Side-chain changes at the interface of a nanobody with a Methanoregula I42 family protein

The starting design is a 114-residue nanobody that sits mainly against loops of its target, a protease inhibitor I42 family protein from Methanoregula. Every structure and binding effect described here is computed rather than measured.

Target sequence: MPGIRYSLGENDSGKTIILGKGDIVEINLRWIPGLGFHWVIPVSGCGLELVNAGTFSDGGDFWNNTGHYRVRYRAVSPGTSIIDGKFILSHEGKGDLGFNLTVIVK

Starting nanobody: QVQLVETGGGLVQPGGSLRLSCTASGFTFSNSVMTWYRQAPGKQRELVAVILPKTRVTNYTDSVRGRFTISRDNTKNMVYLQMNSLKPEDTAVYYCNVLSSDSWGQGTQVTVSS

Co-folded model of the target and the binder:
């Protein structure tokens, strides 16, 4: 995908990154098909625009335990954004897997 | 590399109980989402239960809710499935796994027959 500056996974949680206008950050997260768990990813601050989000499976179908959730943001104006995602059960808001990232757009 | 060993299956009458055990290695167990799947003959493998690593929040497929309980012991790298009120429809090979792994153990056979 043109413009991807960073492609990050869960091991990159807690980092601060710097983007220029037009750069894209891609975040790849664990995902379980079914059973009511999903990622909720609030973004606070300014400077990022959601490009896309969705699930995908690399090398198999989701019943083979290999699905991932991927989200992409584009830097559109200078500012600082905080991405603070949680993997939660929909009806209860409970979970213990998280991903956070600080994004500085110049 | 991920290794998974399932035990505790067997032949049981309807209404009976079994406790399955899973020994896991090759990954950081205490930070991992653990799952149980099952596969009946001629069917696709289906997700049965999930447990989160720290809060131990769980969920189950509807057909087993209230009858099965997933649990974990992070000090022993073990995951369990307590199966109560078993029905013939629960007959399957049961597999544990860590989320995002495509490695599978041999599984353990559960047969519920009158």
């Amino acid at each position: 995908m043109p413009g991807i500056r960073y492609s990050l996974g869960e091991n990159d949680s807690g980092k601060t990154i710097i983007l220029g206008k037009g750069d894209i950050v891609e975040i790849n997260l664990r995902w379980i098909p079914g059973l009511g768990f999903h990622w909720v990813i609030p973004v606070s601050g300014c400077g990022l625009e959601l490009v896309n989000a969705g699930t995908f499976s690399d090398g198999g179908d989701f019943w083979n335990n290999t699905g991932h959730y991927r989200v992409r943001y584009r830097a559109v104006s200078p500012g600082t954004s905080i991405i603070d995602g949680k993997f939660i059960l929909s009806h209860e808001g409970k979970g213990d897997l998280g991903f956070n990232l600080t994004v500085i757009v110049k | 590399q991920v290794q998974l060993v399932e035990t505790g299956g067997g032949l049981v009458q309807p209404g009976g109980s079994l406790r399955l055990s899973c020994t896991a290695s090759g990954f950081t167990f205490s930070n991992s989402v653990m799952t149980w799947y099952r596969q009946a003959p001629g069917k696709q493998r289906e997700l049965v239960a999930v447990i989160l690593p720290k809060t131990r929040v769980t969920n189950y497929t509807d057909s087993v809710r209230g009858r099965f309980t997933i649990s974990r012991d992070n000090t022993k790298n073990m995951v369990y499935l307590q199966m109560n009120s078993l029905k013939p429809e629960d007959t399957a090979v049961y597999y544990c796994n860590v989320l995002s792994s495509d490695s599978w153990g041999q599984g353990t056979q559960v047969t519920v027959s009158s």

Numbering is sequential along each chain and follows no antibody scheme. The binder's CDR2 covers target Ile32, Leu35 and Phe37 and hydrogen-bonds to target Asp96. Its CDR3 lies along target Arg30 to Ile32 and, with framework Tyr37, hydrogen-bonds to target Asn65.

When introduced into CDR2, Asn59Met is predicted to impair binding. Asn59 hydrogen-bonds to the backbone of target Leu35, which methionine is poorly equipped to do, although the variant yields no reliable pose to confirm this explanation. The starting design remains the template, the best design so far.

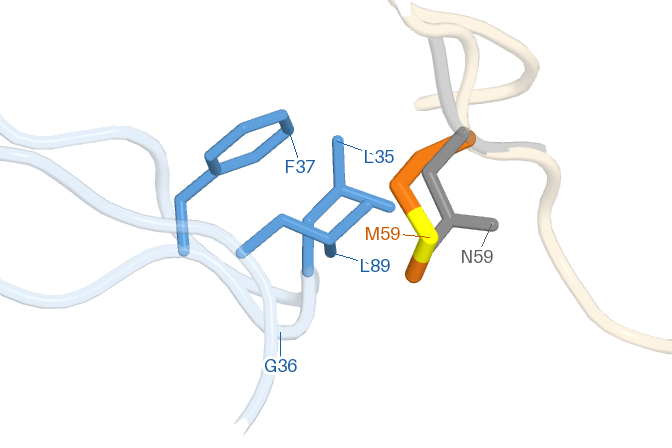
Asn59Met near target Leu35, Phe37 and Leu89, with the old side chain gray, the new one orange and target residues blue. Only one of the repeated predictions is pictured each time, with dashes for its possible hydrogen bonds; only those that persist from model to model count as bonds in the text.

Leu52Glu leaves the nanobody a weaker predicted binder. Leu52 rests against target Phe37, Gly95 and Asp96. The variant cannot be placed confidently, but a carboxylate would probably be unwelcome between an aromatic ring and another acid.

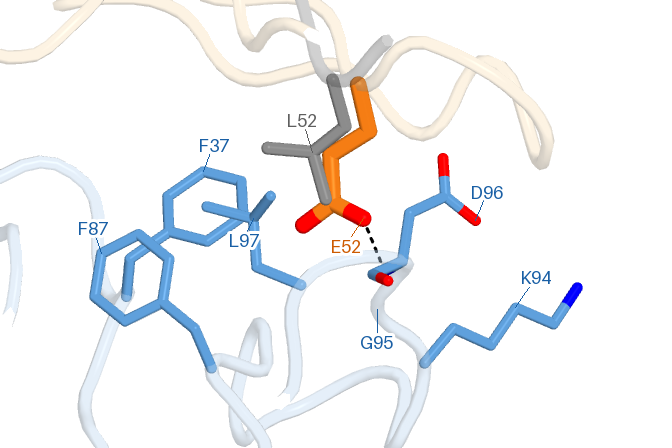
Leu52Glu near target Phe37, Gly95 and Asp96.

According to the structural model, Lys54Arg leaves binding essentially unaffected. Both residues touch target Asp96 and bond to it through their main chain. Arginine adds a hydrogen bond to that residue's backbone without evident benefit, so the template keeps lysine.

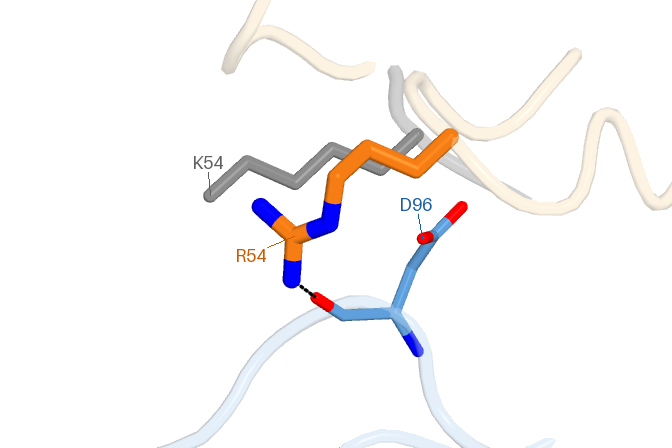
Lys54Arg beside target Asp96.

Carrying Pro53Gly and Thr55Ser, the modelled complex appears about as stable as the template. Glycine gives up most of proline's contact with target Asp96 and Leu97, while serine retains threonine's hydroxyl and its hydrogen bonds to Asp96. Those bonds may matter more than the proline ring. Neither mutation is kept.

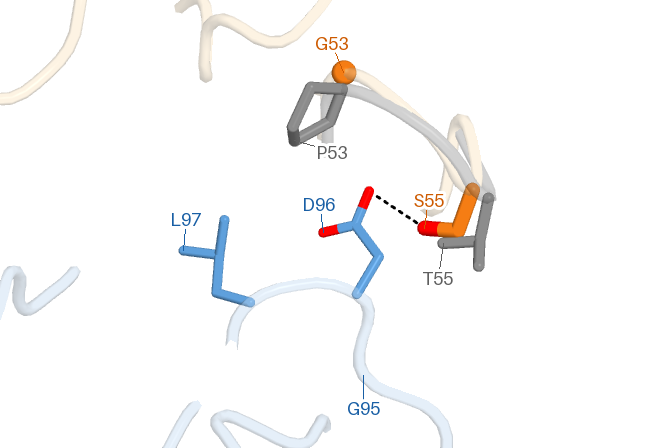
Pro53Gly and Thr55Ser near target Gly95, Asp96 and Leu97.

Ser101Asn, in essence, leaves predicted binding as it was. This CDR3 position bonds to target Asn65 through its backbone, which either residue can supply, and serine stays.

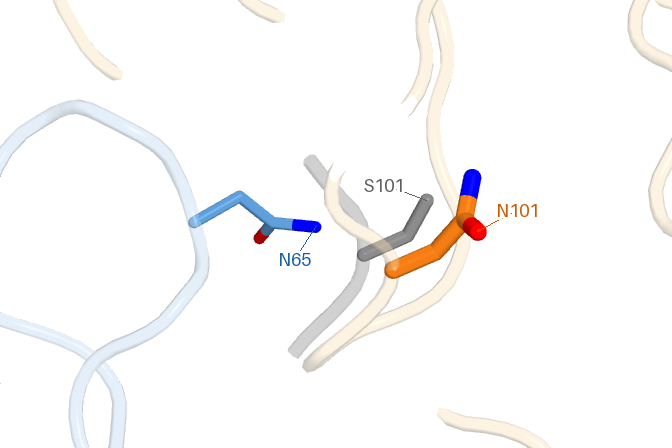
Ser101Asn beside target Asn65.

For Thr35Leu in CDR1, the computed effect on binding is favorable. Threonine only grazes target Asn65, whereas leucine also reaches toward target Ile32. A larger nonpolar group plausibly suits that neighbor, though such faint contacts explain little, and binder Pro53 loses contact with target Leu97. The variant becomes the template.

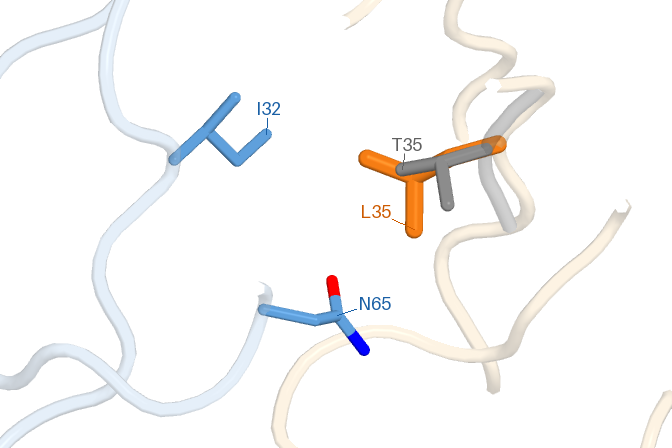
Thr35Leu near target Ile32 and Asn65.

Introduced together into this template, Leu35Lys and Ser100Gly are predicted to impair binding. Binder Leu35 lies near target Ile32, while Ser100 touches target Arg30 and shares a backbone hydrogen bond with target Asn65. A charge beside the isoleucine could be costly, but no dependable pose emerges, and the pair does not separate the two effects.

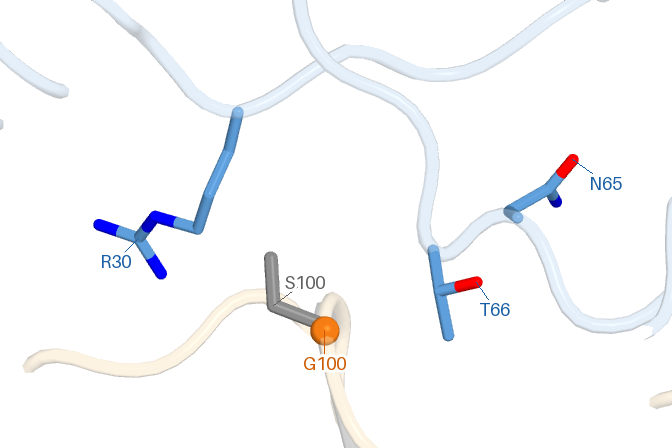
Ser100Gly near target Arg30, Asn65 and Thr66.

Pro53Tyr with Leu99Met makes the nanobody a stronger predicted binder. Unlike proline, Tyr53 has a backbone NH, and it hydrogen-bonds to target Asp96 through both main chain and side chain. The flexible Met99 keeps leucine's contacts with target Arg30, Trp31 and Ile32 and extends to Phe87 and Leu97. Binder Leu35 and Leu47 also settle against target Ile32. Either mutation could account for the gain, and both enter the template.

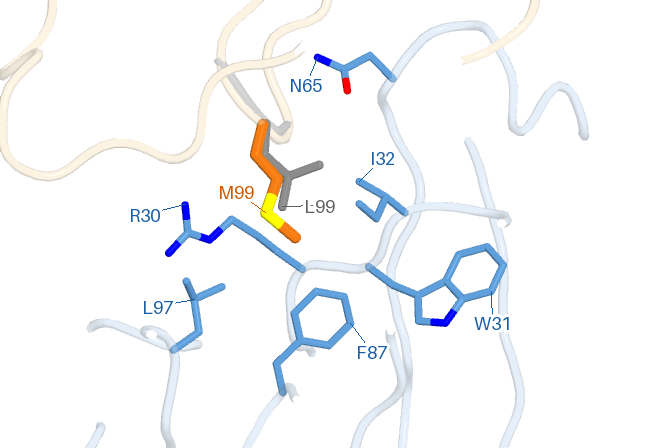
Leu99Met among target Arg30, Trp31, Ile32, Phe87 and Leu97.

In the model, Thr55Arg with Ser100Tyr greatly decreases binding. Tyr100 keeps serine's contact with target Arg30, spreads over target Thr66 to His68, and bonds to target Asp58 and Asn65. Arg55, however, forfeits threonine's hydrogen bonds to target Asp96, and binder Tyr53 loses one as well. Disruption around Asp96 may outweigh the new contacts, although neither mutation is tested alone.

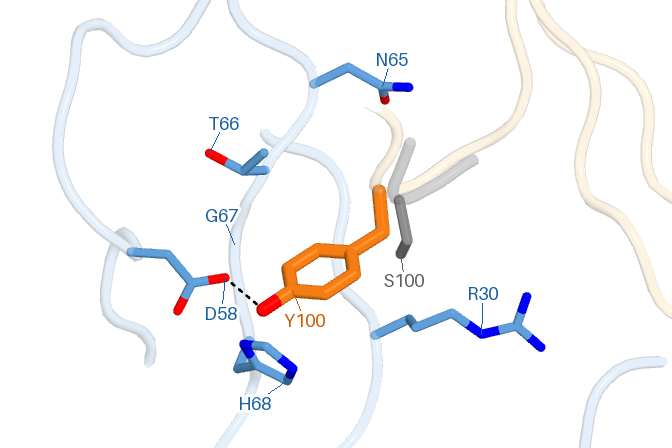
Ser100Tyr near target Arg30, Asp58, Asn65 and His68.

With Val98Ser, the predicted complex appears far less stable than the template. The backbone bond to target Asn65 survives, but binder Gln44, Leu47 and Ser100 lose their respective contacts with target Trp63, Ile32 and Arg30. Valine may therefore act indirectly, by supporting the binder's own shape.

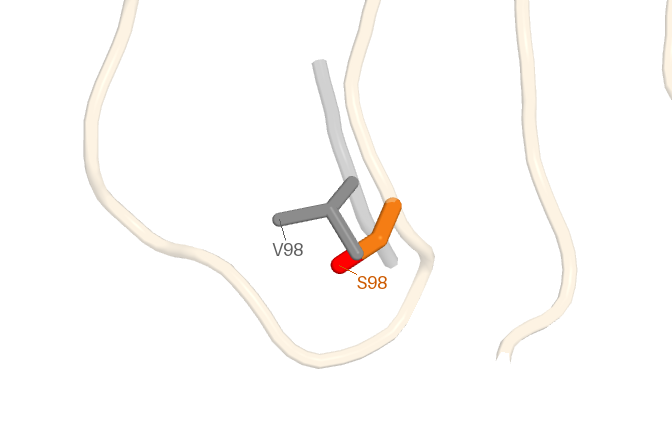
Val98Ser, with no target residue close enough to be drawn.

The combination of Asn97Tyr and Asp102Asn sharply reduces predicted binding. In the template, Asn97 brushes target Asn65 and Asp102 lies near the like charge of target Asp58. Removing that repulsion might be expected to help, while the bulky tyrosine might crowd the interface, but without a trustworthy pose the cause is unresolved.

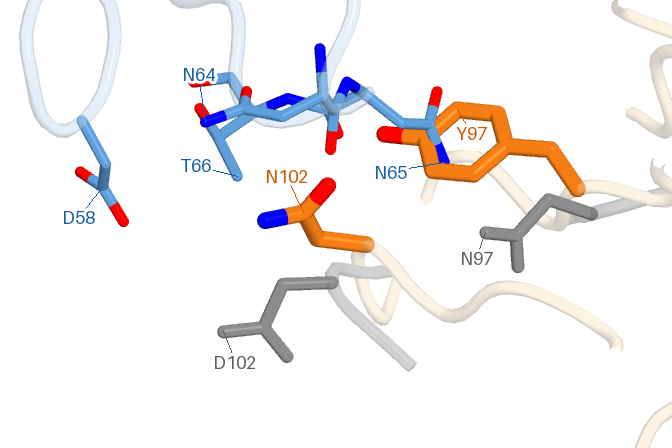
Asn97Tyr and Asp102Asn laid onto the earlier design's pose, near target Asp58, Asn64 and Asn65.

The predicted effect of Val57Leu on binding is favorable. In the current template Val57 touches target Lys94, and the longer leucine also reaches target Glu92, probably meeting the nonpolar portions of both. Binder Leu47 gains contact with target Pro33, and binder Asn97 with target Asn65. Leu57 is carried forward.

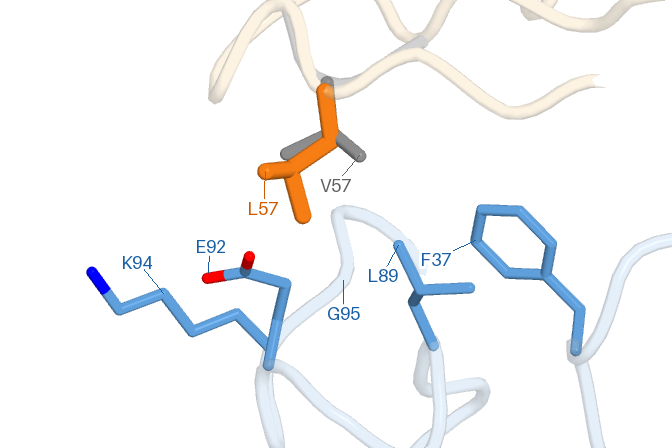
Val57Leu near target Leu89, Glu92 and Lys94.

When introduced together, Leu57Asp and Ser100Gly impair modelled binding. Asp57 still touches target Lys94 but brings a negative charge close to target Glu92, and binder Leu47 and Val50 part from target Ile32. Gly100 exchanges contact with target Arg30 for a backbone bond to target Asn65. Repulsion is a plausible cause, though this pair alone cannot establish it.

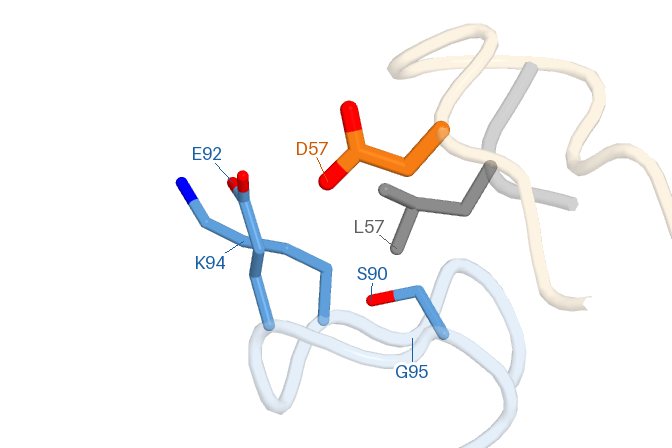
Leu57Asp near target Glu92 and Lys94.

Val98His leaves the nanobody a much weaker predicted binder. The backbone bond to target Asn65 again persists while contacts elsewhere disappear, here with target Trp63, Pro33 and Ile32. Since a small and a large polar replacement both fare badly, the position seems to need valine's compact, nonpolar shape.

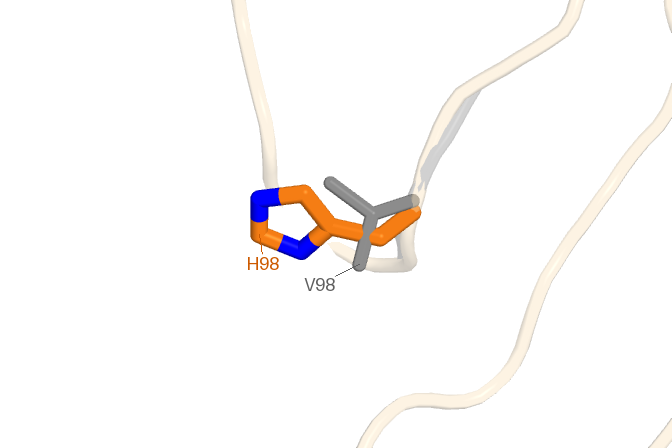
Val98His, with no target residue near enough to be shown.

According to the model, Ser100Gly alone increases binding. Serine's contact with target Arg30 goes, but the backbone bond to target Asn65, absent from the current template, returns, and the backbone of binder Met99 bonds to Arg30. Glycine's flexibility probably lets CDR3 align these groups. The mutation joins the template, and its benefit points to Asp57 as the liability in the earlier pair.

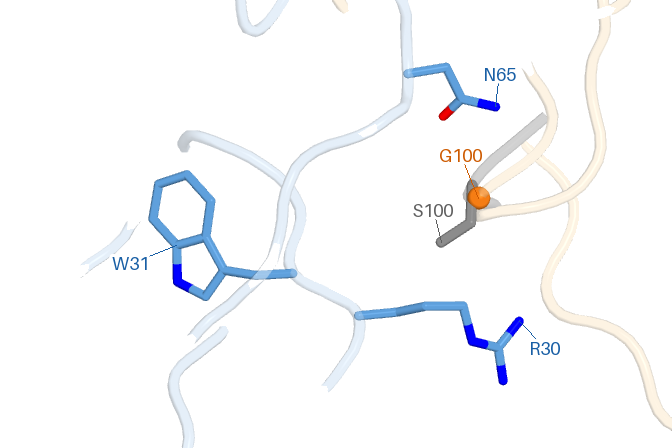
Ser100Gly near target Arg30, Trp31 and Asn65.

Carrying Lys54Tyr, the computed complex appears less stable than the template. Position 54 keeps its contacts with target Asp96, but neighboring Tyr53 loses its packing and side-chain bond there, and binder Met99 leaves target Trp31. A new bond from binder Arg45 to target Trp63 does not compensate. As arginine is tolerated here, a flexible, positive side chain may best suit the nearby acid.

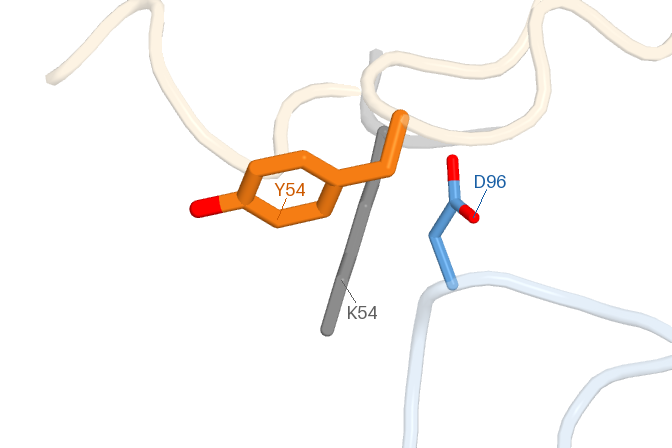
Lys54Tyr beside target Asp96.

Tyr53Leu greatly reduces predicted binding. Tyrosine by now lies against target Asp96 and Leu97 and hydrogen-bonds to the former, whereas leucine scarcely reaches Asp96. Binder Leu57 and Met99 also lose target Glu92 and Leu97, respectively. Nonpolar bulk alone appears insufficient here.

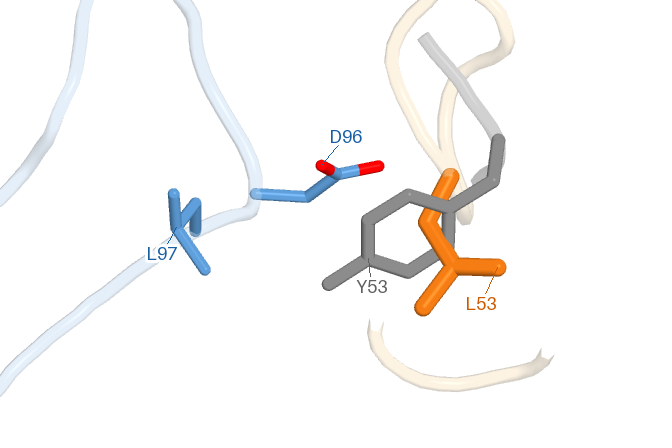
Tyr53Leu near target Asp96 and Leu97.

For Tyr53Arg, the computed effect on binding is unfavorable. Arginine preserves the hydrogen bonds to target Asp96 and adds a salt bridge, but gives up target Leu97, and binder Leu57 again loses target Glu92. The retained bonds may explain why it suffers less than leucine, while tyrosine offers both bonding and an aromatic packing surface.

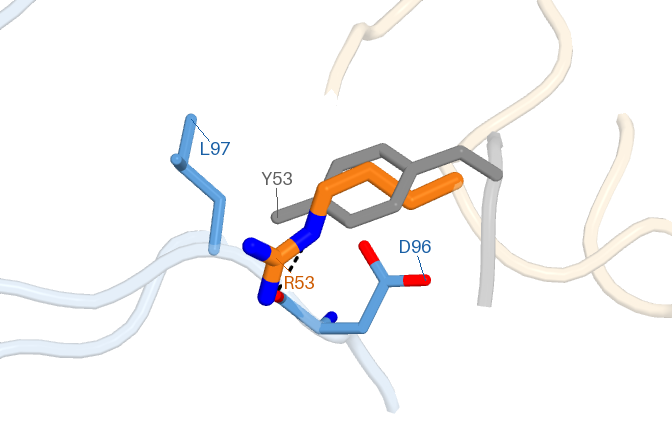
Tyr53Arg near target Asp96 and Leu97.

The best design overall carries Thr35Leu, Pro53Tyr, Val57Leu, Leu99Met and Ser100Gly. It is predicted to bind far better than the starting nanobody, and its interface is modelled with confidence.

Final nanobody: QVQLVETGGGLVQPGGSLRLSCTASGFTFSNSVMLWYRQAPGKQRELVAVILYKTRLTNYTDSVRGRFTISRDNTKNMVYLQMNSLKPEDTAVYYCNVMGSDSWGQGTQVTVSS

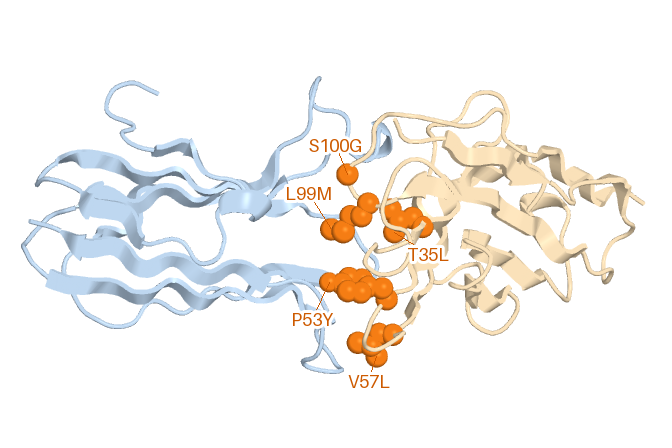
The whole final complex, with the target pale blue, the binder pale orange and the side chains that differ from the start as orange spheres.

The predictions favor a binder that holds target Asp96 and Asn65 with hydrogen bonds and covers the nonpolar surface between them. Asp96 is best served by binder Tyr53, a lysine or arginine at 54 and a small hydroxyl residue at 55. Asn65 is held by binder Tyr37 and the CDR3 backbone, helped by glycine at 100 and, apparently indirectly, valine at 98. The target's Ile32, Phe37, Phe87 and Leu97 suit nonpolar partners such as binder Leu35, Val50, Leu52 and Met99. At the edge, binder Leu57 spans target Glu92 and Lys94, and binder Asn59 bonds to the backbone of target Leu35.

The predictions disfavor acids at binder positions 52 and 57, polar replacements at 98, methionine at 59, tyrosine at 54, and leucine or arginine in place of Tyr53. Binder Lys35, Arg55, Tyr97, Tyr100 and Asn102 are suspect, though each appears only in a paired mutation. An added hydrogen bond or salt bridge is no assurance of better predicted binding, particularly when existing packing is lost in exchange.